# Nanobody variants against acetolactate synthase

Target, acetolactate synthase: MERYLLDIKADDKPVLLERVLRVIRHRGFIIKQVAATQNHESHVASVEIIVDSDRPITFITNQIEKLWDVRTVDVTKIARDQLPNNNLQQKVCA

Starting nanobody, numbered sequentially along the chain: EVQLVESGGGLVKPGGSLRLSCAASGFPVRDYIMAWFRQAPGKEREFVSAIFPLGLTLYVDSVKGRFTISRDNAKNSLYLQMNSLRAEDTAVYYCAAGTRGVRDINNLAYWGQGTLVTVSS

Predicted complex (target, then binder):
């Protein structure tokens, strides 16, 4: 189970957040946390979503990027369960 | 110039508490991914907690309910309140920062020098 932060910038439209969340849920990703703000001066919505999934994150980022109001989608991989992530540096550090 | 300076580490008995601080300069903490990592002797650095620009927080399971991450945007500082400390929490604790869209939270752009926390009788 991998965890990701999705950082989405979009035009501030009434149904944007609903569309983004629907894409995520429809593809079987588990929504853990959501935060969103709107900047009325710039008409930009900012959305941060934390998801868990066993599937590649591109299954939802490709779809979110296709929404016409979405400007950017940035992804940050969050640390996994301890053992697999903690072993990435062993044996190869020089 | 970007700098992160940790403080508040020390020796504490099991069950005790410590509050770590990280003073940031050169960028506003409110706009960055801010995180705590730790590295125990002989182990790889591991994620502990993060706070994101819109206020979401994450914790590794082993510290949930015991540690609280917070930030003070006016003081441009990040904090980690550590309660109910255990011997397994002994490590050097690092403050880290990165912009949105970093590929992996383990590879944030800026890191402090670390502060040692020792939990021992």
């Amino acid at each position: 189970m991998e965890r990701y932060l999705l950082d989405i910038k979009a035009d501030d439209k009434p149904v944007l957040l609903e569309r983004v969340l629907r894409v995520i849920r429809h593809r079987g990703f588990i929504i853990k946390q959501v935060a969103a703000t709107q900047n009325h001066e710039s008409h930009v919505a900012s959305v941060e979503i934390i998801v868990d999934s066993d599937r590649p994150i591109t299954f939802i980022t490709n779809q979110i990027e296709k929404l016409w109001d979405v400007r950017t989608v940035d992804v940050t991989k969050i640390a996994r369960d301890q053992l697999p992530n903690n072993n990435l540096q062993q044996k190869v550090c020089a | 110039e970007v700098q992160l300076v940790e403080s508040g580490g020390g020796l504490v008995k099991p069950g005790g508490s410590l509050r770590l601080s990280c003073a940031a300069s050169g960028f506003p903490v409110r706009d960055y991914i801010m995180a705590w990592f730790r590295q125990a002797p002989g182990k790889e650095r591991e994620f502990v907690s993060a706070i994101f620009p819109l206020g979401l927080t994450l914790y590794v399971d082993s510290v949930k309910g015991r540690f609280t991450i917070s930030r003070d945007n006016a003081k441009n500082s990040l904090y980690l309140q550590m309660n109910s400390l255990r011997a397994e929490d002994t490590a050097v604790y690092y403050c880290a920062a990165g912009t949105r869209g970093v590929r992996d939270i383990n590879n944030l752009a800026y890191w402090g020098q670390g502060t040692l926390v020792t939990v021992s009788s």

All structures and binding outcomes here were computed rather than measured.

## CDR2 and CDR3 on the target's strands

Binding was evaluated for Leu56Met with Val102Trp, which was predicted to hurt greatly. In CDR2, Met56 kept leucine's contacts with target Gln33, Ala35, Glu48 and Ile50 but lost Val34. In CDR3, Val102 had made a backbone hydrogen bond to target Thr76, whereas bulky Trp102 only grazed Val75. The nanobody shifted, and its Thr57 lost a hydrogen bond to target Gln33.

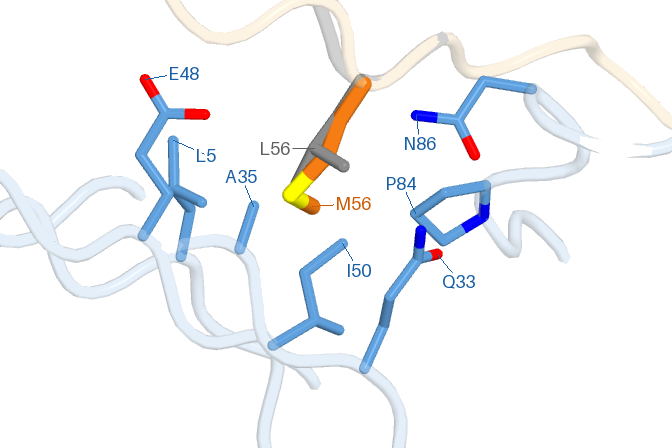
Leu56Met near target Gln33, Ala35, Glu48 and Ile50, with the old binder overlaid on the new pose (old side chain gray, new orange, target blue). Here and below, any dashes link polar atoms that lie close in one sampled model; only those that persist from model to model count as bonds in the text.

Following Leu54Met and Asp104Glu, predicted binding was sharply reduced. CDR2's Leu54 had nestled against target Ala35, Ala36, Ser46, Val47 and Glu48, while CDR3's Asp104 was peripheral. The variant could not be placed reliably; perhaps flexible methionine fitted that patch less well than branched leucine.

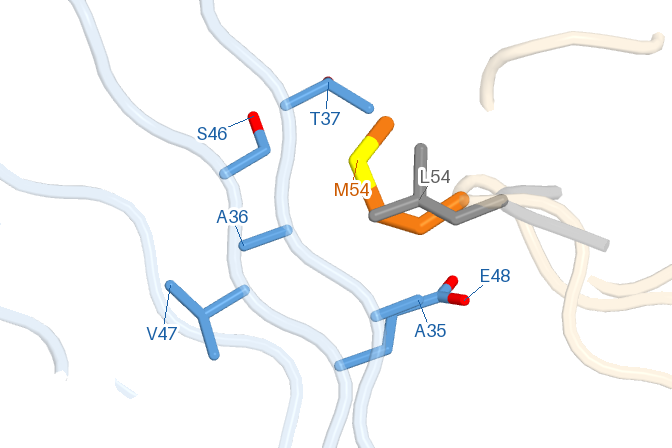
Leu54Met beside target Ala35, Ala36, Ser46, Val47 and Glu48.

Gly55Val with Arg100Tyr was expected to weaken binding severely. Gly55 had only brushed target Glu48, but Arg100 had formed a salt bridge with target Asp7, which tyrosine cannot make. No dependable pose emerged to show which change mattered.

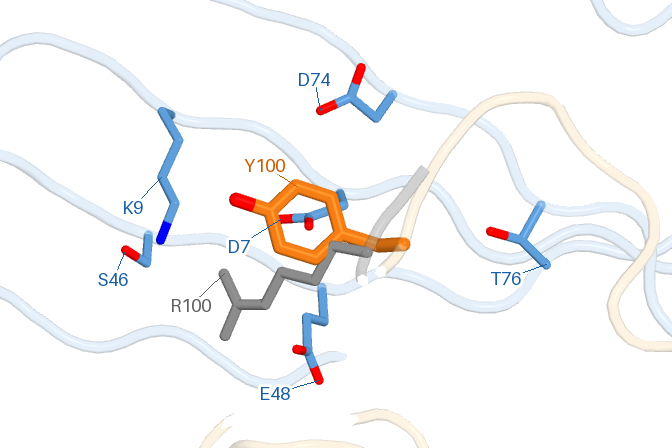
Arg100Tyr, overlaid on the earlier pose, near target Asp7, Lys9 and Asp74.

Phe52Trp with Pro53His hurt modelled binding badly. Phe52 had rested on the target's hydrophobic Leu5 and Ile50, and Pro53 had skimmed target Glu48. Two larger rings may have crowded CDR2, though the pose was too uncertain to tell.

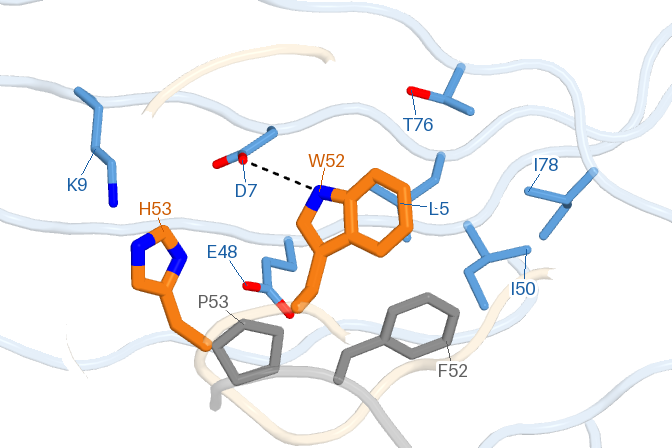
Phe52Trp and Pro53His near target Leu5, Glu48 and Ile50.

After Ile33Asn and Arg100Gly, predicted binding fell steeply, with no trustworthy pose. CDR1's Ile33 had lightly touched target Leu5 and Thr76. Asparagine made that spot polar, while glycine removed the side chain that paired with target Asp7.

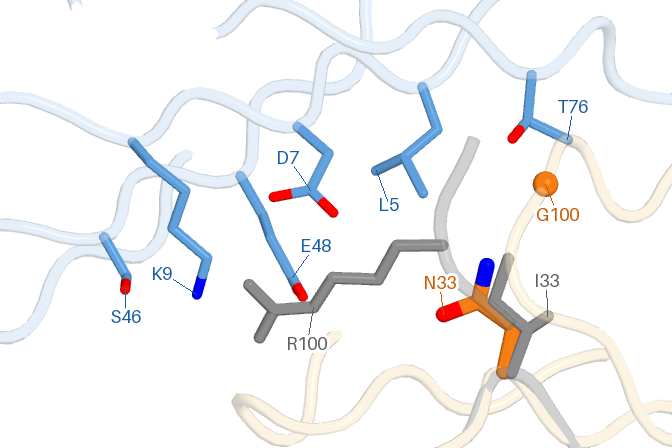
Arg100Gly and Ile33Asn, overlaid on the earlier pose, near target Leu5, Asp7 and Thr76.

Val102Thr with Ile105Ala was expected to weaken binding. Ile105 had hydrogen-bonded backbone to backbone with target Lys77 and leaned on Ile78 and Ala79. In the shifted pose, Ala105 merely lay against Lys77, and Thr102 lacked the bond to target Thr76. These side chains may therefore have helped align CDR3's backbone with the target strand.

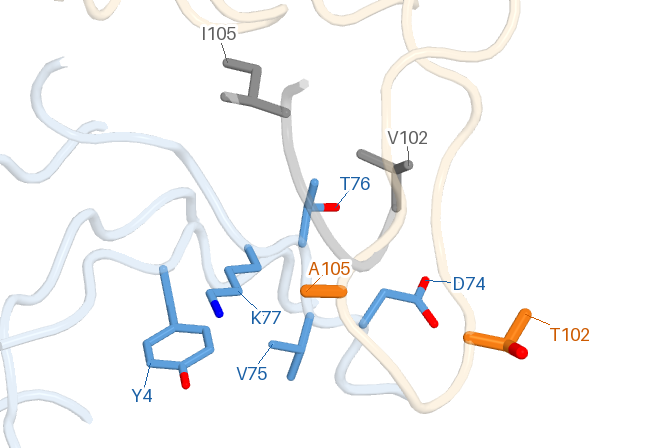
Ile105Ala and Val102Thr near target Asp74, Thr76 and Lys77, with the old binder overlaid on the new pose.

## The CDR2 leucines

Binding was evaluated for Leu56Lys with Leu58Thr, which was predicted to do great harm. Both leucines had touched target Ile50, and Leu58 also reached target Arg3 and Ile78. No clear pose was found; burying lysine's charge on that largely nonpolar surface could have been costly.

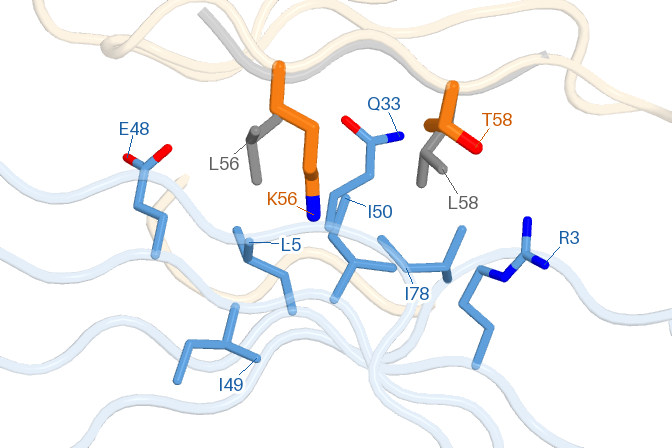
Leu56Lys and Leu58Thr, overlaid on the earlier pose, near target Arg3, Ile50 and Ile78.

Following Leu54Asn and Leu56Gln, computed binding was greatly reduced, and the placement became uncertain. The leucines had covered the target strands carrying Ala35 and Glu48. Polar amides were probably poor substitutes for that hydrophobic cover.

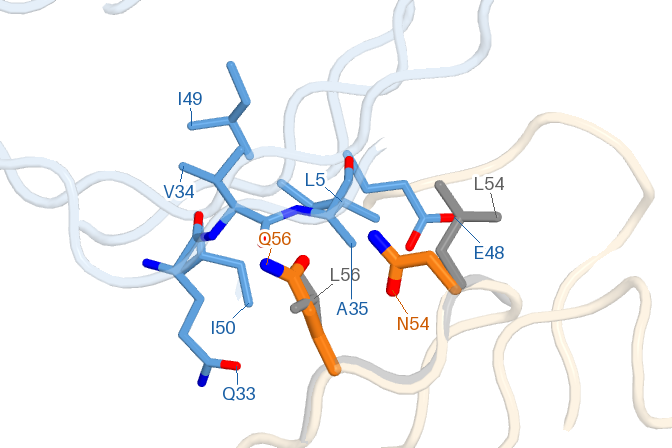
Leu56Gln and Leu54Asn, overlaid on the earlier pose, near target Gln33, Ala35, Glu48 and Ile50.

Leu54Phe with Gly101Tyr was expected to weaken binding markedly. Phenylalanine may have been too bulky for leucine's site, or tyrosine for the space where Gly101 approached target Asp74, Val75 and Thr76. No reliable pose settled this, and the starting nanobody remained the best design so far.

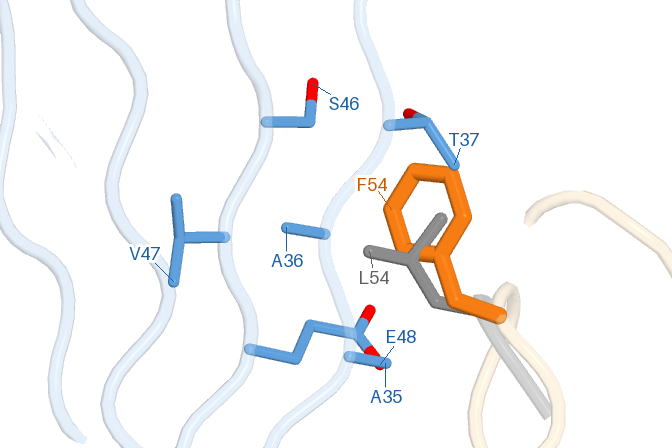
Leu54Phe, overlaid on the earlier pose, near target Ala35, Ala36 and Val47.

## Around target Leu5, Asp7 and Asp74

Binding was evaluated for Phe52Met with Gly101Lys, which was predicted to help. Met52 kept contact with target Leu5 but lost Ile50. Lys101 formed a salt bridge with target Asp74, which glycine had scarcely reached, and binder Leu54 gained target Thr37. The charge pair plausibly drove the gain, although it was not tested alone. Both changes were carried into the best design so far.

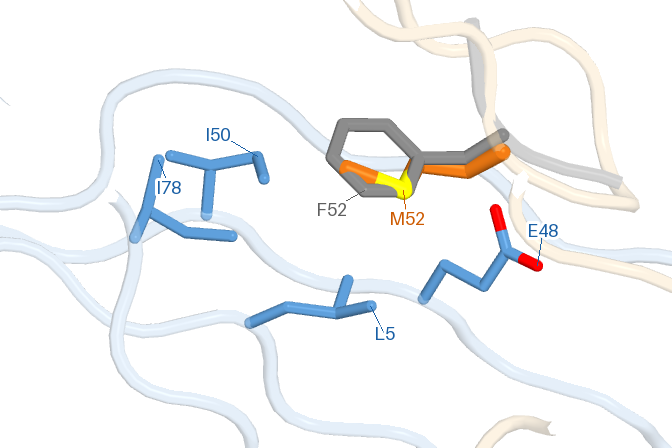
Phe52Met near target Leu5, Glu48, Ile50 and Ile78.

Following Ile33Met and Leu58Tyr, predicted binding dropped far below that of the updated design. Ile33 had been marginal, whereas Leu58 had sat against target Ile50 and Ile78. Tyrosine might not have fitted there, but no credible pose was obtained.

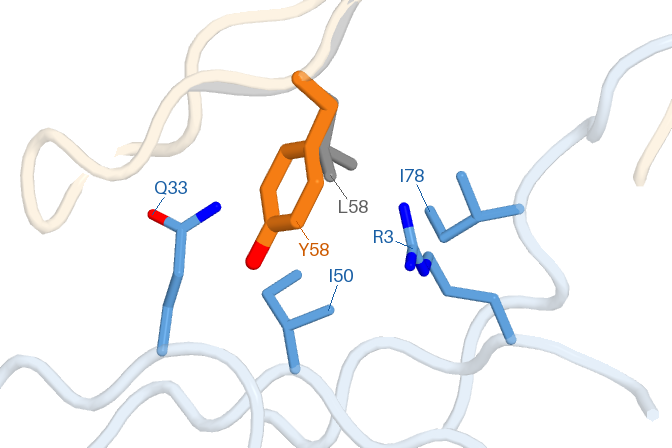
Leu58Tyr, overlaid on the earlier pose, near target Arg3, Ile50 and Ile78.

Ile33Leu with Pro53Glu was expected to weaken binding substantially. Leu33 stayed marginal. Pro53 had rested against target Glu48; Glu53 gained a backbone hydrogen bond there and a salt bridge with target Lys9, but brought negative charge close to target Asp7 and Glu48. Binder Arg100 also lost its bridge to Asp7. These costs apparently outweighed the new bonds.

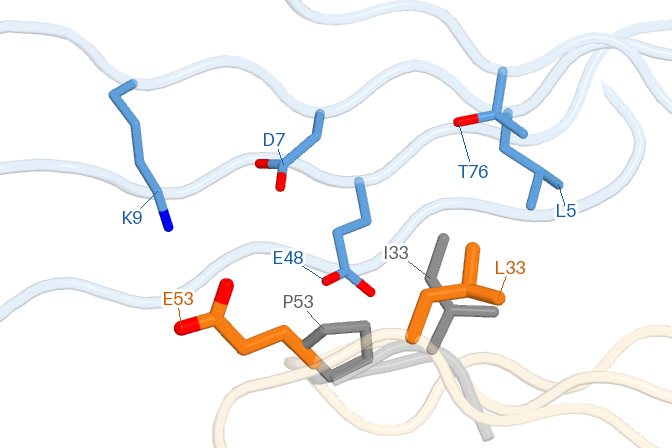
Pro53Glu and Ile33Leu near target Leu5, Asp7, Lys9 and Glu48.

Lys101Ala with Ile105Ala hurt computed binding severely. Ala101 lost the bridge to target Asp74, while Ala105 lost the backbone bond to target Lys77 and the contacts with Ile78 and Ala79. The pose moved, as in the earlier variant containing Ile105Ala, suggesting that these side chains anchored CDR3.

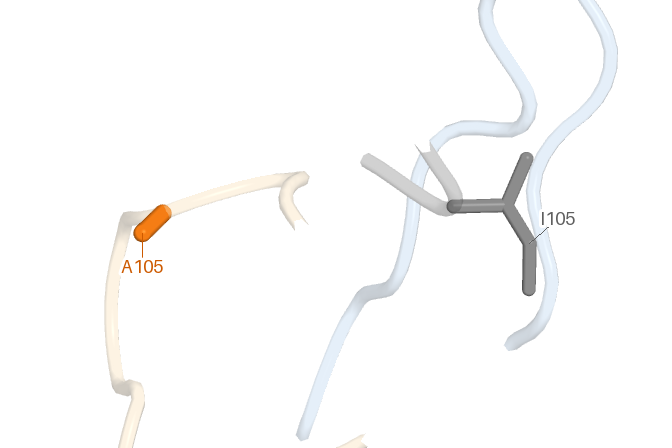
Ile105Ala, with the old binder overlaid on the new pose and no target residue near enough to draw.

After Ile33Asp and Leu56Lys, modelled binding was much reduced, leaving no convincing pose. Charges replaced hydrophobic residues that had lain near target Leu5 and Ile50, respectively. This echoed the earlier Leu56Lys result, though again a second change accompanied it.

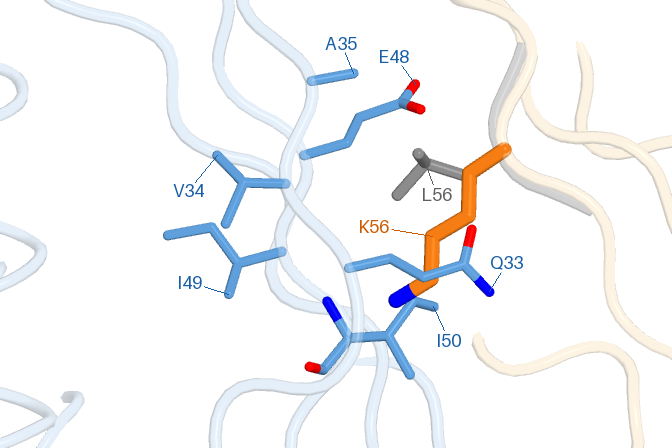
Leu56Lys, overlaid on the earlier pose, near target Val34, Ala35, Glu48 and Ile50.

Met52Arg with Val102Asn was expected to weaken binding greatly. Met52 had contacted target Leu5, and Val102 target Thr76. The new arrangement was unresolved, but charged arginine seemed an unlikely partner for leucine.

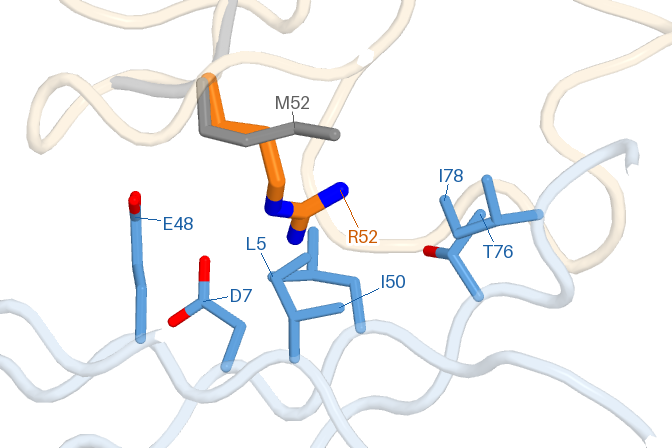
Met52Arg, overlaid on the earlier pose, near target Leu5, Glu48 and Ile50.

## The centre and edges of the interface

Binding was evaluated for Leu54Ser with Asp104Trp, which was predicted to hurt badly. Ser54 hydrogen-bonded to target Glu48 but gave up leucine's broad packing across two strands. Trp104 lay against target Lys77 and Ala79, where aspartate had made little contact, yet this apparently did not compensate.

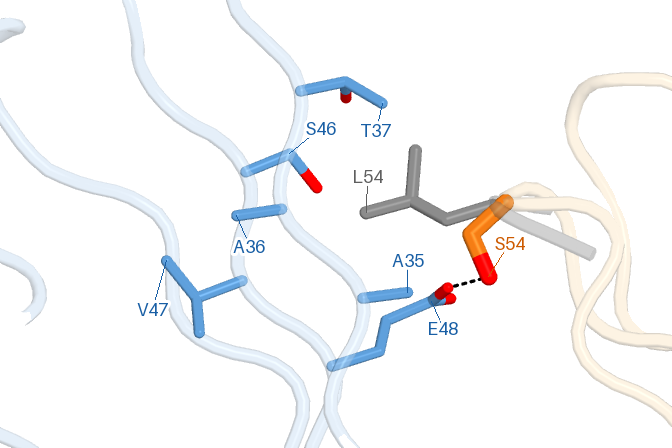
Leu54Ser near target Ala35, Thr37, Val47 and Glu48.

Following Arg100Ser and Asp104Glu, predicted binding was enhanced. Arg100 had bridged target Asp7 and Asp74 but also sat near the target's positive Lys9. Ser100 hydrogen-bonded to Asp7 and made a backbone hydrogen bond with target Thr76, perhaps preserving polar contact without the repulsion. Glu104 stayed peripheral, although its contribution was not isolated. Both changes entered the best design so far.

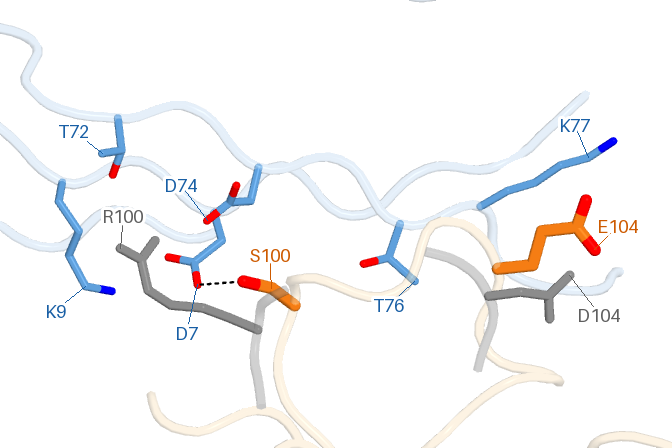
Arg100Ser and Asp104Glu near target Asp7, Lys9, Thr76 and Lys77.

Met52Phe with Leu58Asn was expected to strengthen binding. The restored Phe52 reached target Ile50 and Ile78 as well as Leu5. Asn58 gave up leucine's contacts with those same isoleucines and hydrogen-bonded to target Arg3. The ring may have taken over the hydrophobic patch, freeing position 58 for a polar role. Both changes were kept.

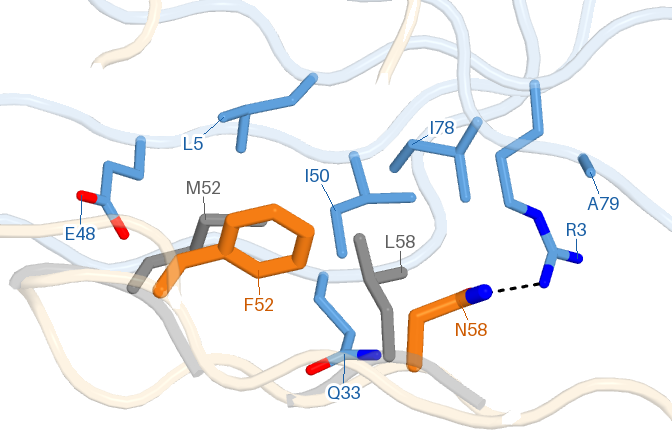
Met52Phe and Leu58Asn near target Arg3, Leu5, Ile50 and Ile78.

## The interface as a whole

The best design overall carried Leu58Asn, Arg100Ser, Gly101Lys and Asp104Glu, and was predicted to bind far better than the start, with a confidently modelled interface.

Final sequence: EVQLVESGGGLVKPGGSLRLSCAASGFPVRDYIMAWFRQAPGKEREFVSAIFPLGLTNYVDSVKGRFTISRDNAKNSLYLQMNSLRAEDTAVYYCAAGTSKVREINNLAYWGQGTLVTVSS

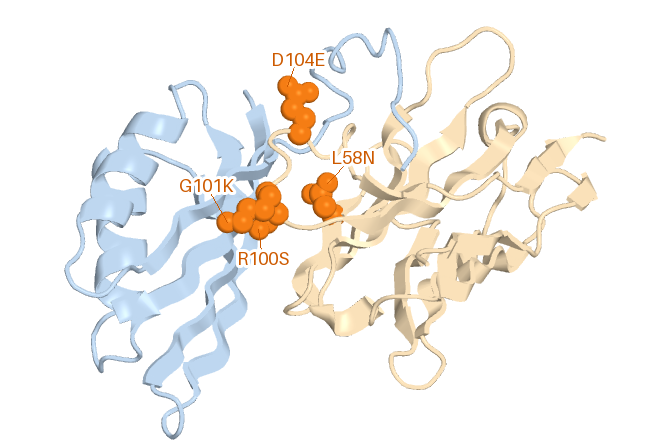
The final complex, with the target pale blue, the binder pale orange and side chains differing from the start as orange spheres.

The predictions favored a hydrophobic CDR2 core: Phe52 over target Leu5, Ile50 and Ile78, with Leu54 and Leu56 across the strands carrying target Ala35 and Glu48. In CDR3 they favored backbone hydrogen bonds from Val102, Arg103 and Ile105 to target Thr76 and Lys77, with branched hydrophobic side chains retained at 102 and 105. Around these, they favored matched polar partners: Asn58 for target Arg3, Ser100 for target Asp7 and Lys101 for target Asp74.

They disfavored variants that replaced binder Leu54 or Leu56, put a charge at 52, placed an acid at 53 near the target's own acids, or shortened Ile105 to alanine. Because every variant combined two changes, these preferences for individual positions remained inferences.